Substitutions in a minibinder against a Weeksellaceae dienelactone hydrolase family protein

Target sequence: MALPELIKKITTEYPEIDKNRIYLVGYSMGASTAQDLLNIAPETFAAIVSIAGVPNFSNLNTIRNKKIWLIHGGEDNENPYAGSEVLYKKLKGNKNLLFTTYTYLNHNNITIPFLLNDEIPKWLFGKRK

Starting binder: MKIVFEIDSPNFRIGLFAEDDDGGVLQIILRKNSDDDDDDVEDDIKEARELFLKAFEYAGLSN

Here is the predicted structure of the unmutated complex.
Amino acid sequence: MALPELIKKITTEYPEIDKNRIYLVGYSMGASTAQDLLNIAPETFAAIVSIAGVPNFSNLNTIRNKKIWLIHGGEDNENPYAGSEVLYKKLKGNKNLLFTTYTYLNHNNITIPFLLNDEIPKWLFGKRK
Amino acid sequence: MKIVFEIDSPNFRIGLFAEDDDGGVLQIILRKNSDDDDDDVEDDIKEARELFLKAFEYAGLSN
């Protein structure tokens, strides 16, 4: 079962869906999955947001110009912050890459900032393939 | 991982949620192509945030 194949089926069944405006928002294992999906099917998604995820290094050249927002807490001991920092540095020069850090937040309370505002969907919906 | 899928909007804002053993959340947003000037992107933004919050609640991550 491949999620990119499910998305293709949906976009075929519902032609009103804009294939240039498909997005992912993931937290924890969902963020790791969002990064994996971008690496596997880089042409499917307009942008992704990865919150407290495990980075995917398998296709750096493919994602070098993709629209990615990495969000991570500096005190995250479950999915270490340093992984996201390494990915950010390896994608240096990507003008579409954001990296937002919360120095004192951990794996769980990193969710609080986006419960308080609309910044994530606001950023996403300004992006197109 | 368990996938919950829902088509729910006049504008085809489709949320697809994935549950995992560690309480991760994944939202997939597929936006409608519109030829009309009637689209209200601010309502879409608020709905997307609320769907993400609902995914947290469904997964048991919110207090």

All structures and outcomes described here are computed, and none has been measured in an experiment.

1. The first candidate is G23L+L26Y. Binder G23, in a loop, grazes target Y27, while L26, on the third strand, rests against target L24, G30, T33 and A34. By the model, it is far less likely to bind than the start. No reliable pose emerges. Either larger side chain may crowd the site, and the tyrosine also brings a hydroxyl into largely nonpolar surroundings.

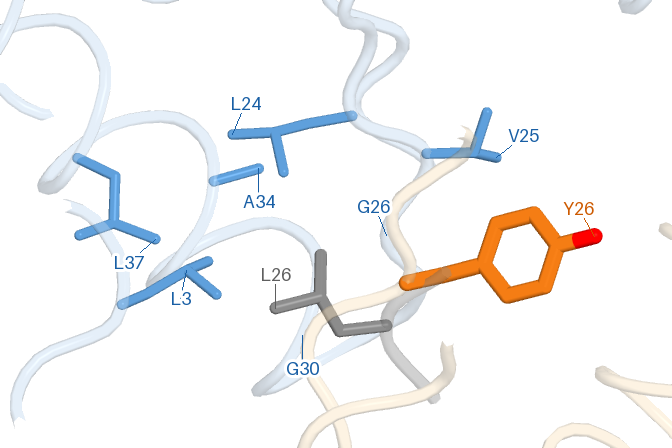
L26Y near target L24, G30, A34 and L37, with the old side chain gray, the new one orange and target residues blue. In every panel, a dashed line is a polar contact in that particular model; a bond that most other predictions lack is treated as absent in the text.

2. V25E+F56A changes a strand residue whose backbone hydrogen-bonds to target Y27 and a helix residue touching target Y27 and T111. The model rates binding less likely than for the start. E25 keeps the backbone bond, but A56 only brushes target L115. Lost ring contact or the added charge could be responsible.

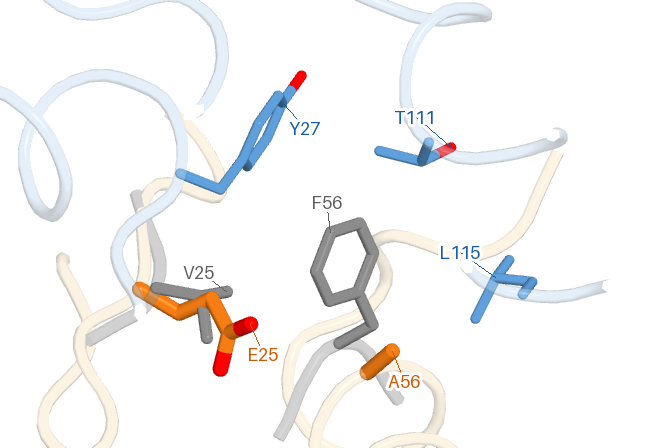
V25E+F56A with target Y27, T111 and L115.

3. L26F+I29L+R49I+F56D revisits positions 26 and 56, alters strand residue I29, which touches target Y23 and F125, and replaces helix residue R49, salt-bridged to target D118. Predicted binding is less likely. F26 reaches target L3 and L37, and L29 keeps its predecessor's contacts. However, the salt bridge disappears, D56 has no lasting partner and binder V25 loses its backbone bond, losses that probably outweigh the gains.

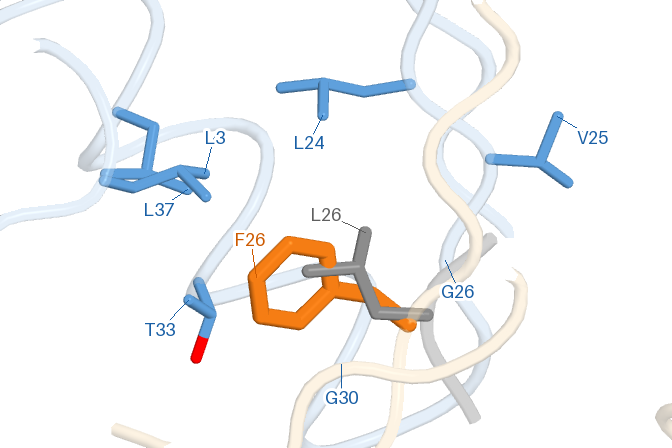
L26F among target L3, L24, G30, T33 and L37.

4. In D20K+I28R+F52A+F56L, loop residue D20 has no regular target contact, strand residue I28 touches target L3 and L24, and the helix phenylalanines meet target V25 and I51 (F52) and Y27 and T111 (F56). This candidate is far less likely to bind, by the model, which cannot place it reliably. Putting a charge among leucines and removing the F52 ring are both plausible causes.

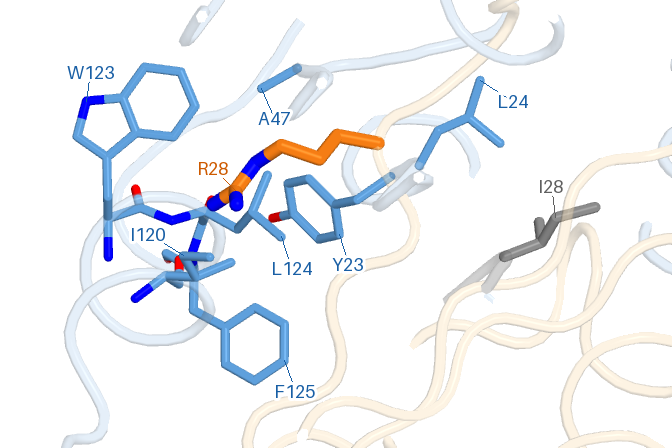
I28R, overlaid on the earlier pose, with target Y23, L24 and F125.

5. V25H+L26M+A48L+L61V pairs the two strand positions beside target Y27 and L24 with helix residues A48, against target P121 and F125, and L61, against target Y27. The model finds it more likely to bind, and it replaces the start as the best design so far. H25 keeps the backbone bond and also lies against Y27. M26 retains the leucine's partners and adds target G26 and L37, suggesting that a flexible nonpolar chain fits well here. L48 touches only P121 and V61 loses steady contact, but individual contributions cannot be separated.

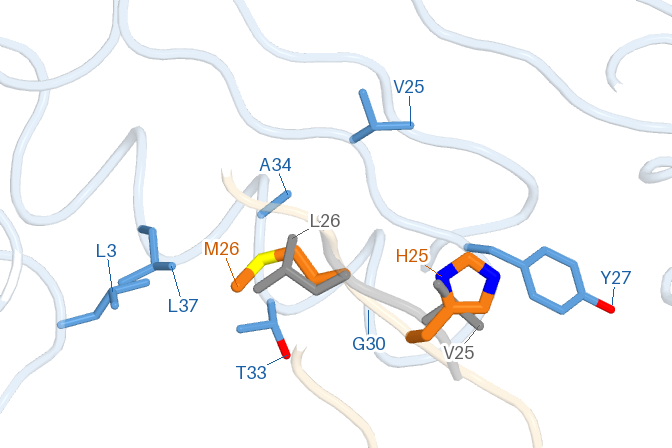
L26M+V25H with target Y27, G30, T33, A34 and L37.

6. Q27G+N33R acts on strand residue Q27, backbone-bonded to target V25, and loop residue N33, which bonds to target E16 and touches D18. Against the new best design so far, predicted binding is far less likely. Both backbone pairings persist, and R33 adds bonds to the backbone of target P15 and I17. These contacts do not explain the drop, though glycine may destabilize the strand.

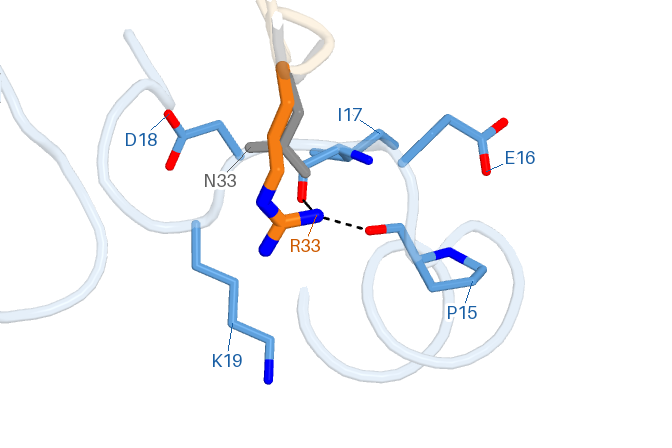
N33R beside target P15, E16, I17 and D18.

7. R13F+I45W replaces R13, on the second strand against target Y14, and I45, on the helix against target P121, K122 and F125. The candidate is less likely to bind, by the model. F13 makes no lasting contact, and W45 gains target D118 but leaves F125, as does binder V41. The bulky ring may disturb how the helix sits.

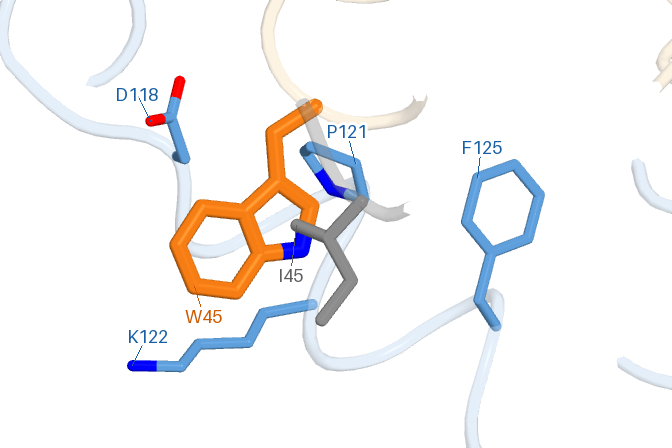
I45W with target D118, P121, K122 and F125.

8. K32H+F56H alters loop residue K32, next to target E16, and F56, which now touches target T111 and L115. The model again makes binding less likely. Both histidines keep those partners, with H32 adding a backbone bond to target R21 and H56 reaching target Y27. The cause is unclear, although binder R31 and V41 lose interactions with target F125.

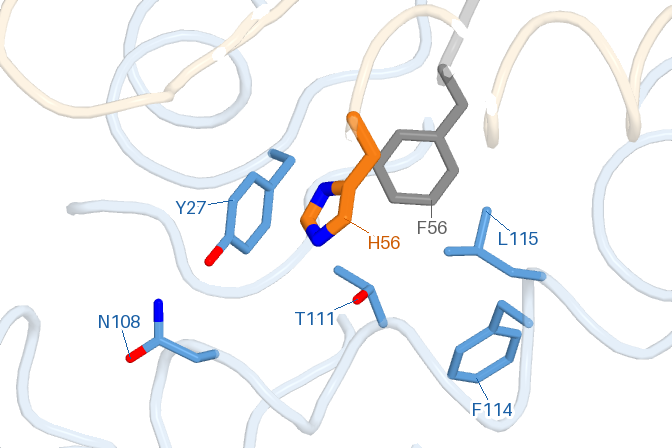
F56H with target Y27, T111 and L115.

9. D22R+I28A+I29S+F52W covers loop residue D22, now without a steady partner, I28 against target I7, I22 and L24, I29 against target Y23, and F52 against target V25 and I120. Binding becomes far less likely in the model. R22 forms a salt bridge with target E78, W52 spreads to target Y27 and F114, and S29 stays paired with Y23. A28 makes only glancing contact, so an underfilled hydrophobic site is one likely cost.

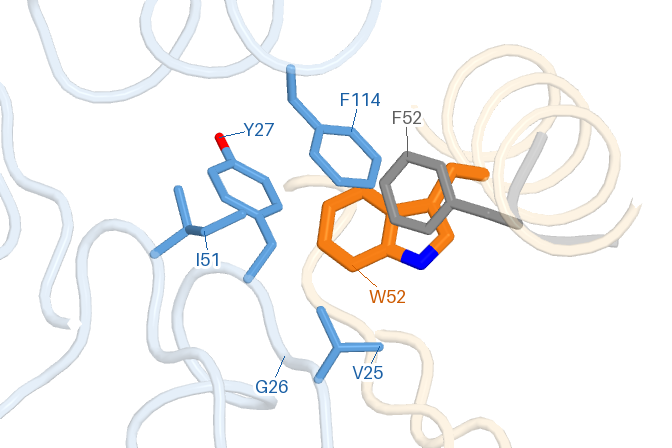
F52W, with the old binder overlaid on the new pose, near target V25, Y27, I51 and F114.

10. R13L+L30N changes the binder's contact with target Y14 and strand residue L30, which lies against target I17 and I22. By the model, the pair is less likely to bind. L13, like F13 earlier, has no steady partner, and N30 keeps only I17. A polar amide probably suits these isoleucines poorly.

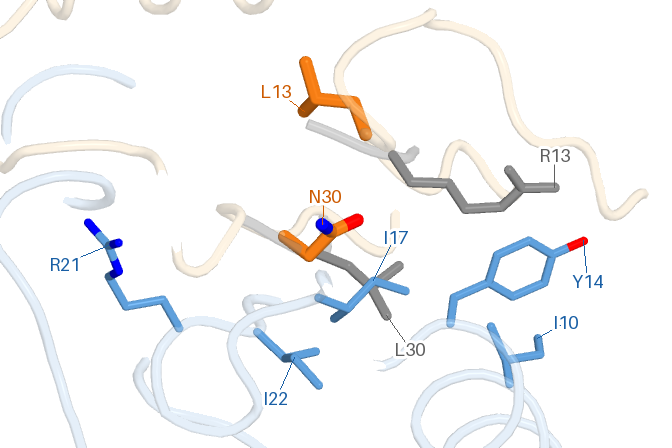
L30N+R13L with target Y14, I17 and I22.

11. R31M+R49F removes two arginines. Strand residue R31 bonds to the backbone of target D18, R21 and F125, despite the like charge of R21. R49 now bonds to the backbone of target L115 and N117. The prediction is that binding is far less likely. M31 keeps the D18 and R21 pairing but loses F125, and F49 touches target N117, D118 and P121 without hydrogen bonds. The lost bonds seem to matter more than relief of the repulsion.

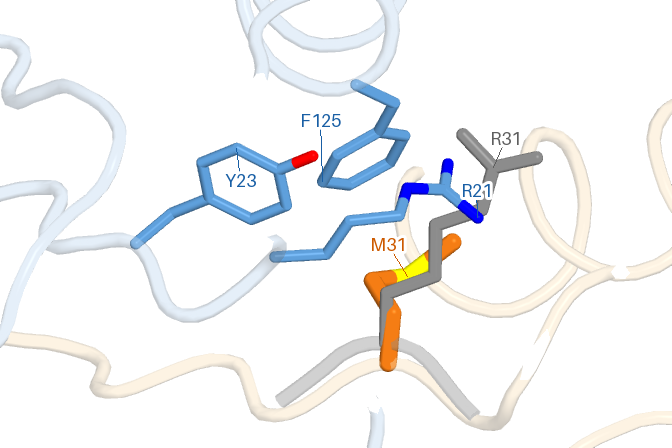
R31M with target R21, Y23 and F125.

12. R13F+G24W+M26I+I28R combines R13, beside target Y14, with loop residue G24, which skims target Y27 through G30, and the hydrophobic strand residues M26 and I28, both touching target L24. The model judges it far less likely to bind and finds no dependable pose. Bulk at 24, branching at 26 or charge at 28 could each disrupt the strand's fit.

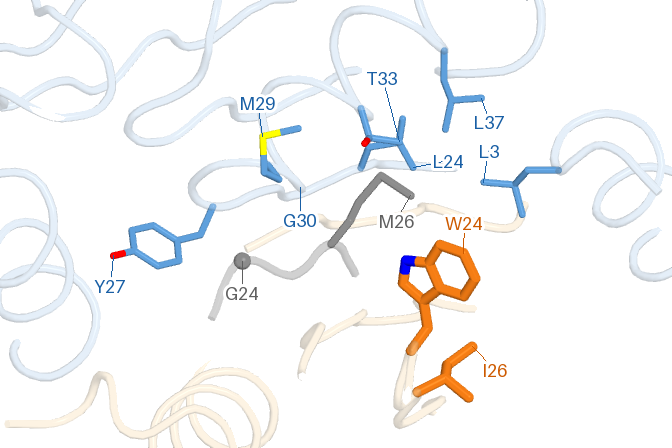
M26I+G24W, overlaid on the earlier pose, with target L24, Y27, G30 and T33.

13. I45V+R49K makes conservative substitutions in the helix, where I45 touches target P121, K122 and F125, and R49 bonds to target L115 and N117. Binding is predicted to be less likely. V45 keeps its partners and adds target D118. K49 forms a salt bridge with D118 but loses the N117 bond, perhaps because lysine cannot match arginine's spread of hydrogen-bond donors.

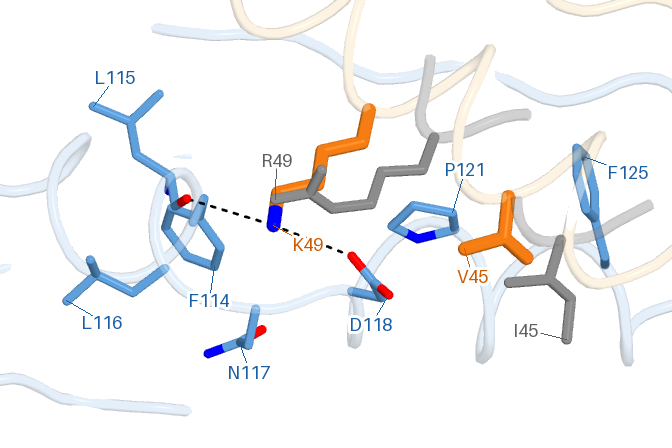
R49K+I45V with target L115, N117, D118, P121 and F125.

14. I28A+I29L returns to the strand isoleucines facing target I7, I22 and L24 (I28) and Y23 (I29). This candidate is far less likely to bind, by the model. L29 keeps Y23 and adds target F125, whereas A28 only grazes Y23 and L24. As in candidate 9, lost hydrophobic bulk at 28 is the likelier cause, though it is never tested alone.

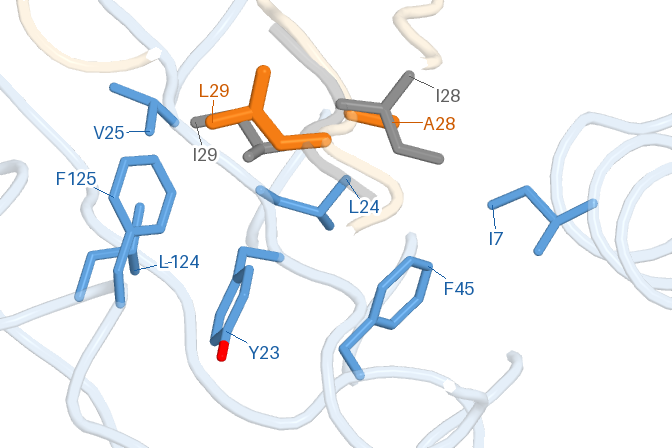
I29L+I28A with target I7, Y23, L24 and F125.

15. D44M+F56L replaces helix residues D44, against target F125, and F56, against target T111 and L115. The model rates it more likely to bind, and it becomes the best design so far. M44 stays against F125, L56 only brushes L115, and binder F17 gains target L6. Methionine plausibly suits an aromatic neighbour better than aspartate does, but neither substitution is isolated.

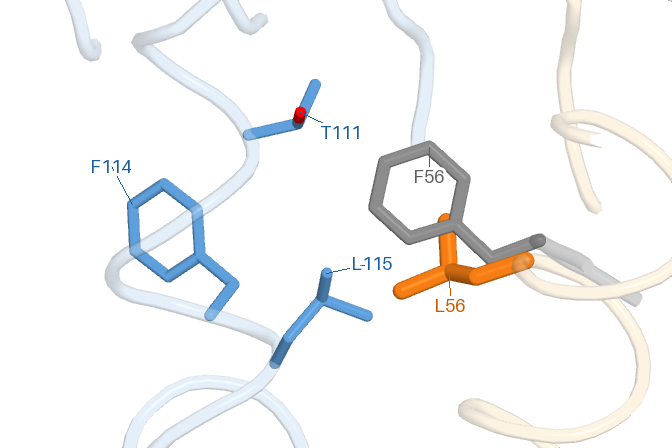
F56L with target T111, F114 and L115.

16. G23A+G24L changes the loop glycines that lightly touch target Y27 through G30. Compared with candidate 15, it is far less likely to bind, by the model. The pose shifts, the new side chains merely graze target M29 and G30, and binder M26 loses target L24 and G26. The loop may need glycine's small size or backbone freedom.

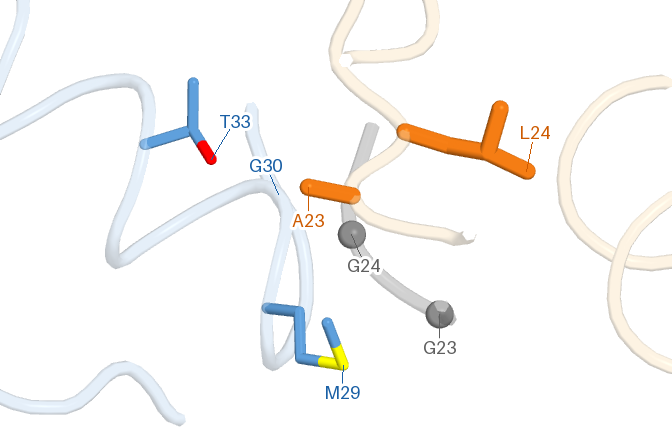
G24L+G23A, with the old binder overlaid on the new pose, near target M29, G30 and T33.

The best design overall is candidate 15, carrying V25H+L26M+D44M+A48L+F56L+L61V. By the model, it is far more likely to bind than the start, and its interface is predicted with confidence.

Final binder: MKIVFEIDSPNFRIGLFAEDDDGGHMQIILRKNSDDDDDDVEDMIKELRELFLKALEYAGVSN

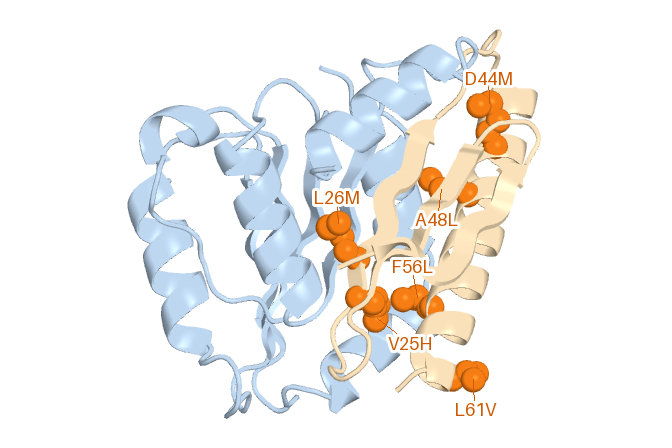
The final complex, with the target pale blue, the binder pale orange and side chains that differ from the start as orange spheres.

The predictions favor a binder strand whose residues 25, 27, 29 and 31 pair through their backbone with target Y27, V25, Y23 and R21. The intervening side chains should be nonpolar: flexible methionine at 26 toward target L24, T33 and L37, isoleucine at 28 toward target I7 and L24, and leucine at 30 toward target I17 and I22. On the binder helix, they favor medium-sized nonpolar residues at 44, 45 and 48 over target P121 and F125, and phenylalanine at 52 against target V25 and I120. Arginine is preferred at 13, 31 and 49, while 56 need not be aromatic.

Because substitutions always come in groups, these preferences are inferences. The predictions argue against replacing the glycines at 23 and 24, putting glycine in the pairing strand, shrinking or charging 28, making 30 polar, and placing tryptophan at 45 or 52. A new salt bridge or hydrogen bond does not by itself make predicted binding more likely.